# Nanobody design against a riboflavin kinase

The target is riboflavin kinase from Candidatus Thermoplasmatota.

Target sequence: MILEGVVVSGLGRGGHFLSIPHYRRLLSEITGFEPYPGTLNVLVGRDRALSAVLRGLRIPEAVVDGRTYGGAWLAPVEIVGNPEIPAWAILPDRSAHPDQLEIISDRNLRRALGLRDGDRILLRVKSI

Starting nanobody, numbered sequentially along the chain: QVQLVESGGGLVQAGGSLRLSCAASGITSRLVVSAWYRQDPGKQRALVARIIYDGSIKYDDSVKGRFTISRDNAKNTVHLQMNSLKPEDTAVYYCNAIELLTLEKYWGQGTQVTVSS

All structures here are predicted, and the effect of each swap is inferred from the modelled interface rather than measured.

## Trial 1: tyrosine 53 to leucine

Swapping tyrosine 53 to leucine in CDR2 is computed to be unfavorable. Tyr53 lies against the target's Pro76, Trp88 and Ile128, and with leucine no reliable binding pose emerges. Leucine is hydrophobic but shorter, and probably cannot cover this patch as a flat ring does. The starting design stays.

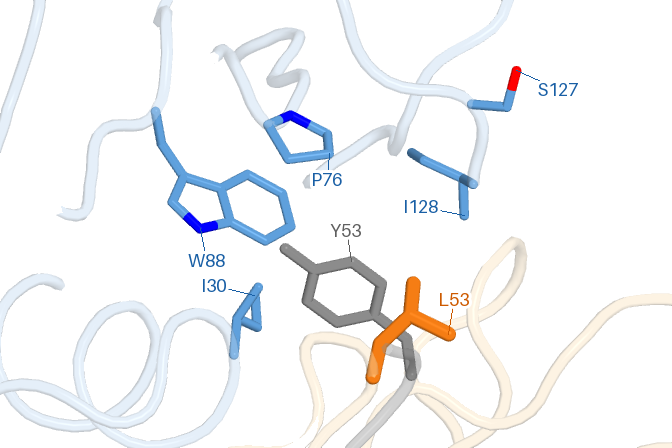
Tyrosine 53 to leucine near Pro76, Trp88 and Ile128, with the old side chain gray, the new one orange and target residues blue. These views use one predicted model apiece and draw its polar contacts as dashes; the description keeps to bonds found in a majority of the models.

## Trial 2: tyrosine 53 to glutamine

Predicted binding is weaker with tyrosine 53 to glutamine, and the complex is again uncertain. Glutamine can hydrogen bond, as tyrosine can, but offers little nonpolar surface to the target's Pro76, Trp88 and Ile128. Tyr53 is retained.

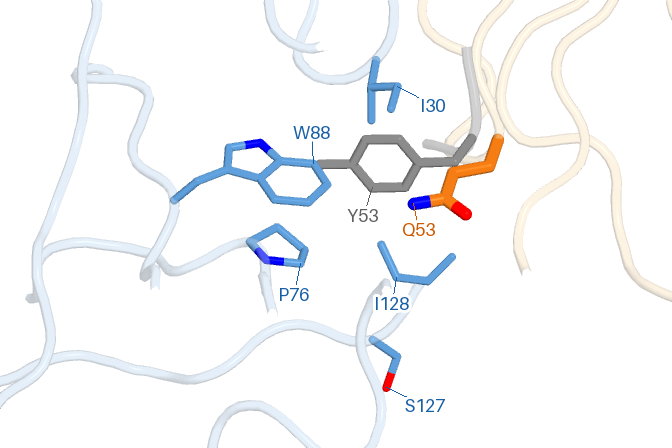
Tyrosine 53 to glutamine, laid onto the earlier pose beside the target's Pro76, Trp88 and Ile128.

## Trial 3: valine 33 to serine

Valine 33 to serine, in CDR1, is expected to help. Valine only grazes the target's helical residues Glu29 and Ile30, whereas serine hydrogen bonds to the backbone of Glu29. The binder's Arg50 also comes to rest on Glu29, and its Ile52 on the target's Gly32. A small polar side chain may let the nanobody settle closer to the helix. This becomes the best design so far.

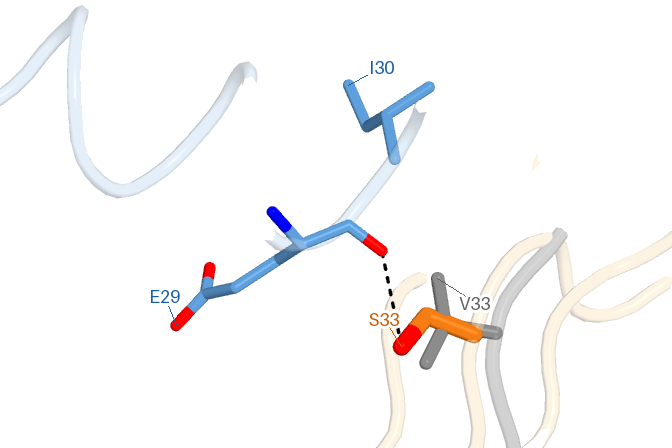
Valine 33 to serine beside the target's Glu29 and Ile30.

## Trial 4: valine 32 to asparagine and tyrosine 53 to phenylalanine

Together, valine 32 to asparagine and tyrosine 53 to phenylalanine are predicted to be very damaging. In the best design so far, Val32 in CDR1 touches the target's Ile30, while Tyr53 meets Trp88 and Ile128. The variant has no dependable pose. Either a polar amide at a hydrophobic contact or the missing tyrosine hydroxyl could be responsible, and the trial cannot separate them. Both swaps are dropped.

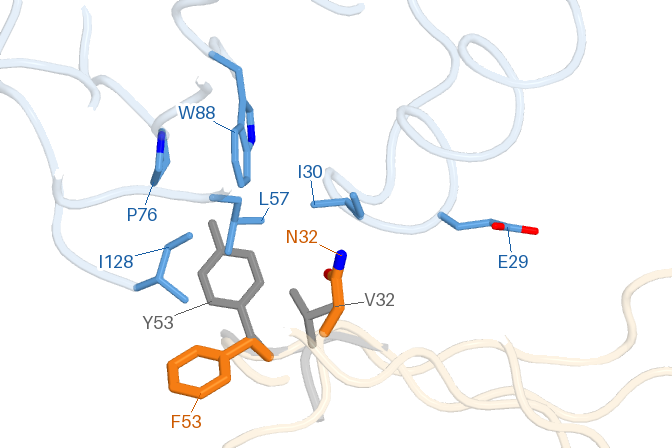
Valine 32 to asparagine and tyrosine 53 to phenylalanine, laid onto the earlier pose near the target's Ile30, Trp88 and Ile128.

## Trial 5: leucine 100 to lysine

Computed binding goes up with leucine 100 to lysine in CDR3. Lysine keeps leucine's packing against the target's Leu57 and Ile128 and adds a hydrogen bond to the Ile128 backbone. Its hydrocarbon stem apparently stands in for leucine while its amine reaches a polar partner. The gain comes even though the binder's Arg30 gives up its own bond to that backbone and Val32 leaves the target's Ile30. Lys100 is carried forward with Ser33.

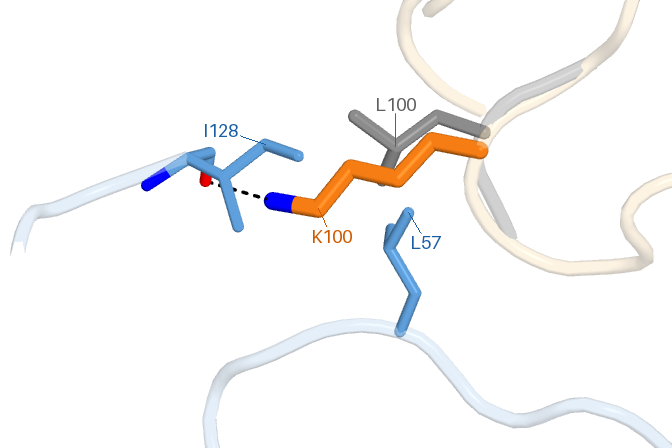
Leucine 100 to lysine next to the target's Leu57 and Ile128.

## Trial 6: tyrosine 53 to arginine

Tyrosine 53 to arginine is expected to hurt badly. The ring's contacts with the target's Pro76, Trp88 and Ile128 give way to a complex that cannot be placed with confidence. Arginine can stack on aromatic rings, but its charge and flexibility seem ill suited to this nonpolar patch. The swap is discarded.

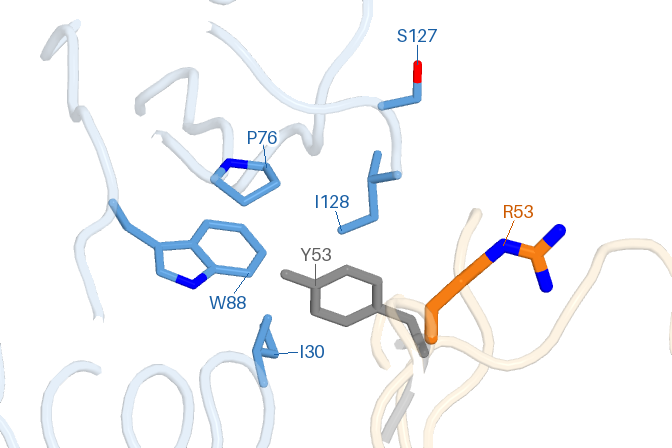
Tyrosine 53 to arginine near the target's Pro76, Trp88 and Ile128.

## Trial 7: tyrosine 53 to leucine

With Ser33 and Lys100 now in place, tyrosine 53 to leucine makes predicted binding much weaker. This time there is a pose to inspect: leucine still touches the target's Ile128 but loses Pro76 and Trp88. That supports the idea that hydrophobicity is not enough without tyrosine's reach and shape. Tyr53 stays.

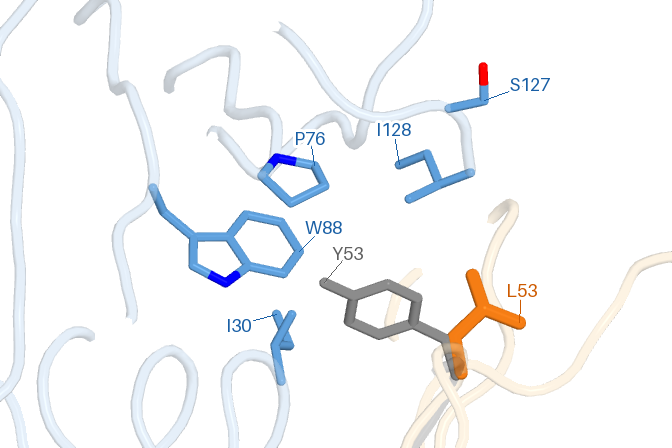
Tyrosine 53 to leucine with the target's Pro76, Trp88 and Ile128.

## Trial 8: isoleucine 52 to lysine

In CDR2, isoleucine 52 to lysine is computed to be strongly unfavorable. Ile52 only brushes the target from Glu29 to Gly32, yet lysine leaves no credible pose. Such light contacts do not explain so large a loss, though a long, charged side chain may be hard to fit here or may disturb the loop bearing Tyr53. Ile52 is kept.

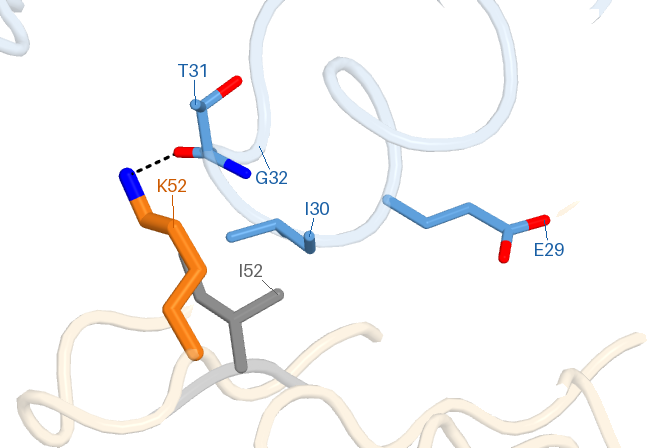
Isoleucine 52 to lysine alongside the target's Glu29, Ile30, Thr31 and Gly32.

## Trial 9: isoleucine 98 to tyrosine

Isoleucine 98 to tyrosine, in CDR3, is predicted to be advantageous. Isoleucine reaches only the target's Glu29, while tyrosine spreads over Leu26, Glu29 and Ile30 and hydrogen bonds to Glu29. The binder's Ser33 also gains contact with Ile30, and framework Tyr37 forms a hydrogen bond to Glu29. A ring tipped with a hydroxyl seems well matched to a helix face that mixes hydrophobic and acidic side chains. Tyr98 joins the best design so far.

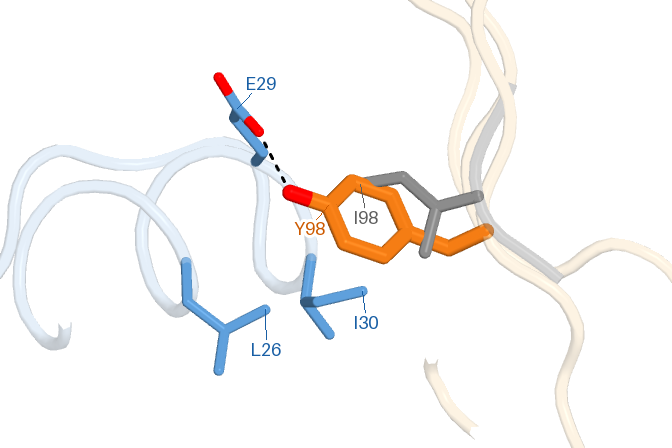
Isoleucine 98 to tyrosine against the target's Leu26, Glu29 and Ile30.

## Trial 10: serine 34 to alanine

Serine 34 to alanine leaves computed binding essentially unchanged. Neither side chain at this CDR1 position makes lasting contact with the target, so the hydroxyl appears dispensable. With nothing gained, Ser34 remains.

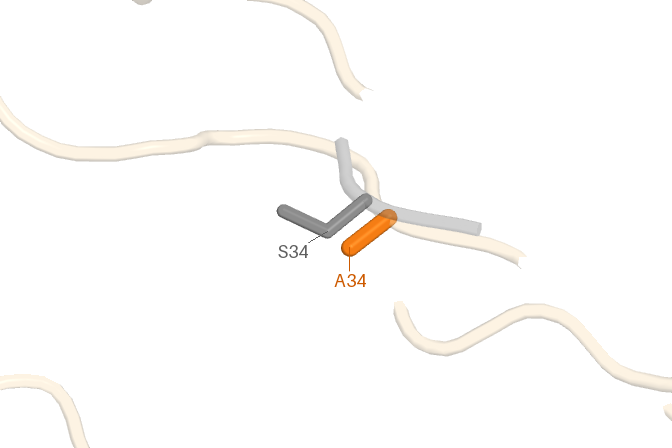
Serine 34 to alanine, with no target residue close enough to draw.

## Trial 11: serine 33 to proline

Computed binding goes down sharply with serine 33 to proline. Proline still touches the target's Ile30, but the hydrogen bond to the Glu29 backbone disappears, as expected of a residue with neither a hydroxyl nor a backbone NH. The binder also loses the Tyr37 bond to Glu29, the Lys100 bond to Ile128 and Val32's contact with Leu57. These wider losses suggest that the rigid ring shifts how the nanobody sits. Ser33 is retained.

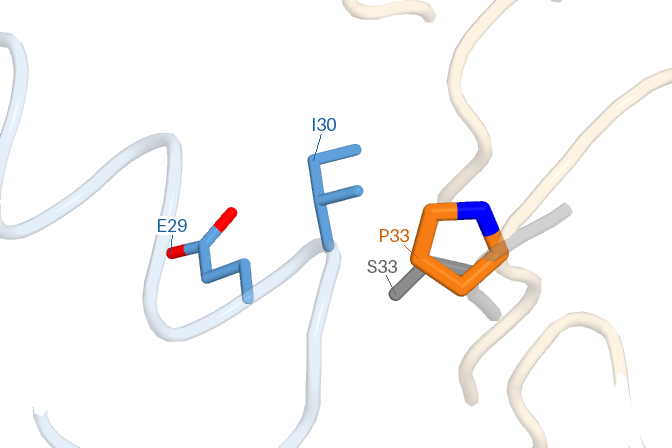
Serine 33 to proline beside the target's Glu29 and Ile30.

## Trial 12: glycine 55 to aspartate and leucine 101 to alanine

Predicted binding is stronger when glycine 55 to aspartate in CDR2 is combined with leucine 101 to alanine in CDR3. Neither position holds a steady contact with the target before or after, so contacts do not account for the gain. Loop shape or overall charge may matter, but neither swap can be credited alone. Both are carried forward.

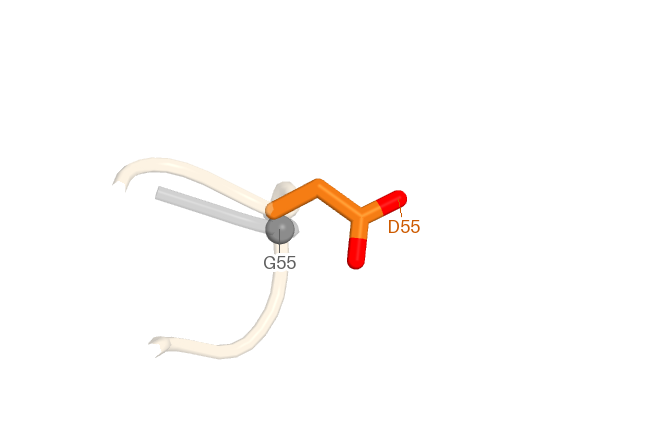
Glycine 55 to aspartate, with no target residue near enough to show.

## Trial 13: lysine 58 to asparagine

Lysine 58 to asparagine, in CDR2, is expected to hurt. Lys58 makes only glancing contact with the target's Gly32. In the variant the nanobody docks differently, with Asn58 against the target's Glu84. The slight original contact offers no clear reason for the move. Lys58 stays.

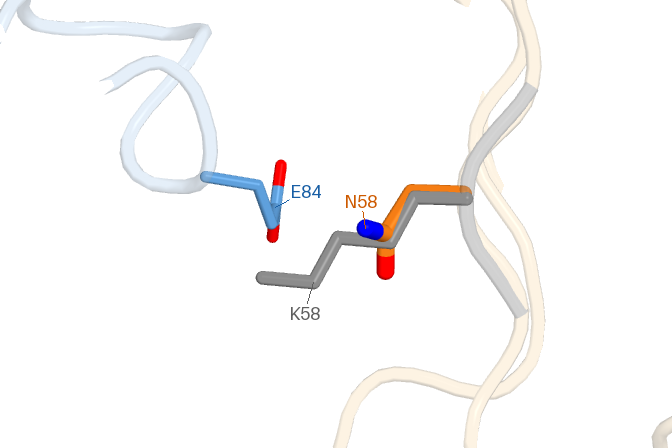
Lysine 58 to asparagine near the target's Glu84, with the old binder laid onto the new pose.

## Trial 14: leucine 103 to glutamine

Leucine 103 to glutamine is predicted to be severely damaging. This CDR3 leucine nestles among the target's Leu26, Ile30, Leu57 and Ile59, a hydrophobic cluster where helix meets strand. With glutamine the pose changes, and the new residue lies along the target's Arg120, Ile121 and Leu122, hydrogen bonding to the backbone of Arg120 and Leu122. Burying an amide in the original cluster is probably costly, and the new bonds do not compensate. Leu103 is kept.

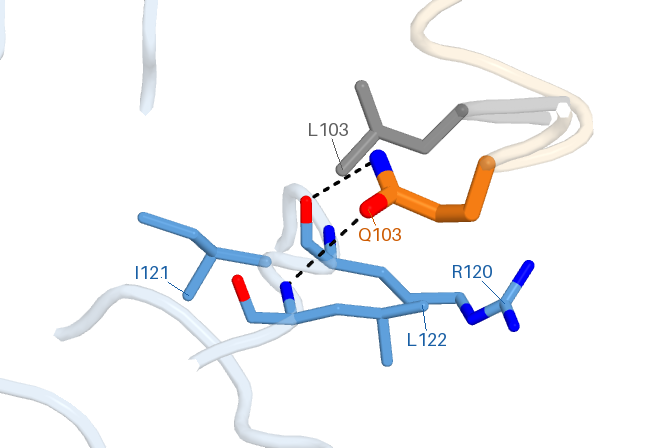
Leucine 103 to glutamine by the target's Arg120, Ile121 and Leu122, with the old binder laid onto the new pose.

## Trial 15: threonine 102 to phenylalanine

Threonine 102 to phenylalanine, in CDR3, is computed to be unfavorable. Threonine has no persistent target contact, and phenylalanine merely skims the target's Pro60, while the binder's Val32 loses its hold on Ile128. The added bulk seems to find little to pack against and may nudge the loops out of place. The swap is not adopted.

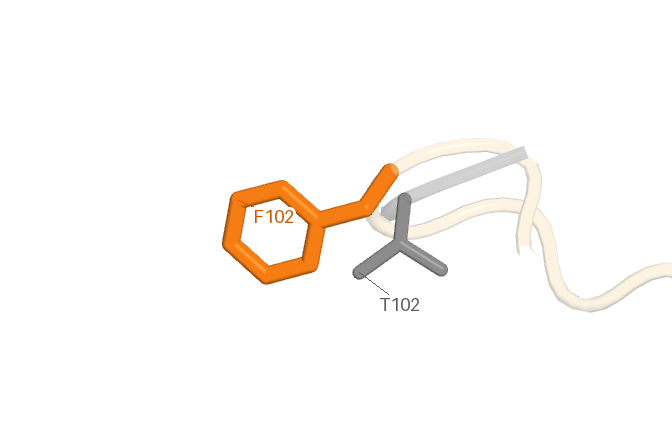
Threonine 102 to phenylalanine, with no target residue within drawing range.

## The final design

The best design overall comes from trial 12 and carries Ser33, Asp55, Tyr98, Lys100 and Ala101. Its predicted binding is much stronger than that of the starting nanobody, and its interface is modelled with confidence.

Final sequence: QVQLVESGGGLVQAGGSLRLSCAASGITSRLVSSAWYRQDPGKQRALVARIIYDDSIKYDDSVKGRFTISRDNAKNTVHLQMNSLKPEDTAVYYCNAYEKATLEKYWGQGTQVTVSS

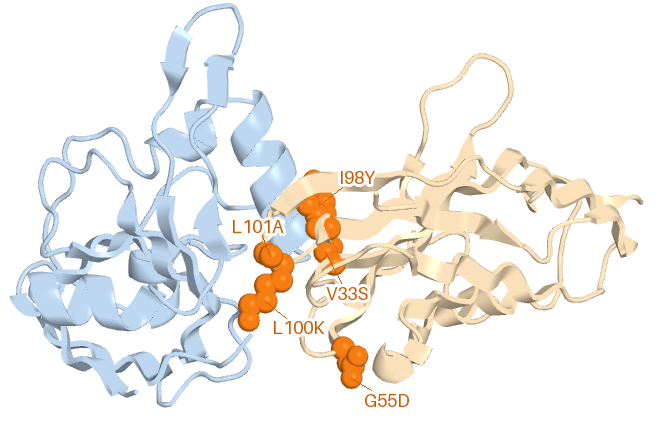
The final complex, with the target pale blue, the nanobody pale orange and the side chains that differ from the start as orange spheres.

## What the target wants from a binder

The predictions favor hydrophobic packing combined with well-placed hydrogen bonds. For the target's Leu26, Ile30, Leu57 and Ile59, they favor a nonpolar side chain such as Leu103. For the patch of Pro76, Trp88 and Ile128, they favor Tyr53 over leucine, glutamine or arginine; phenylalanine is never tested alone.

The target's Glu29 is the polar hub. Small Ser33 bonds to its backbone, and Tyr98 bonds to it while covering the neighboring helix surface. At the target's Leu57 and Ile128, Lys100 is favored, apparently because it can both pack and donate a hydrogen bond.

In the final model, the binder's Tyr37 and Arg50 also engage Glu29, Lys105 forms a salt bridge with it, and Asp54 forms another with the target's Lys126. None of these binder positions is varied, so their individual worth is unknown. Val32, against Leu57 and Ile128, and Ile52, against Thr31, add further packing.

On the binder, the predictions argue against glutamine at 103, proline at 33, lysine at 52, asparagine at 58 and a bulky ring at 102. They also suggest caution with positions that have little or no target contact, since swaps there can move computed binding in either direction.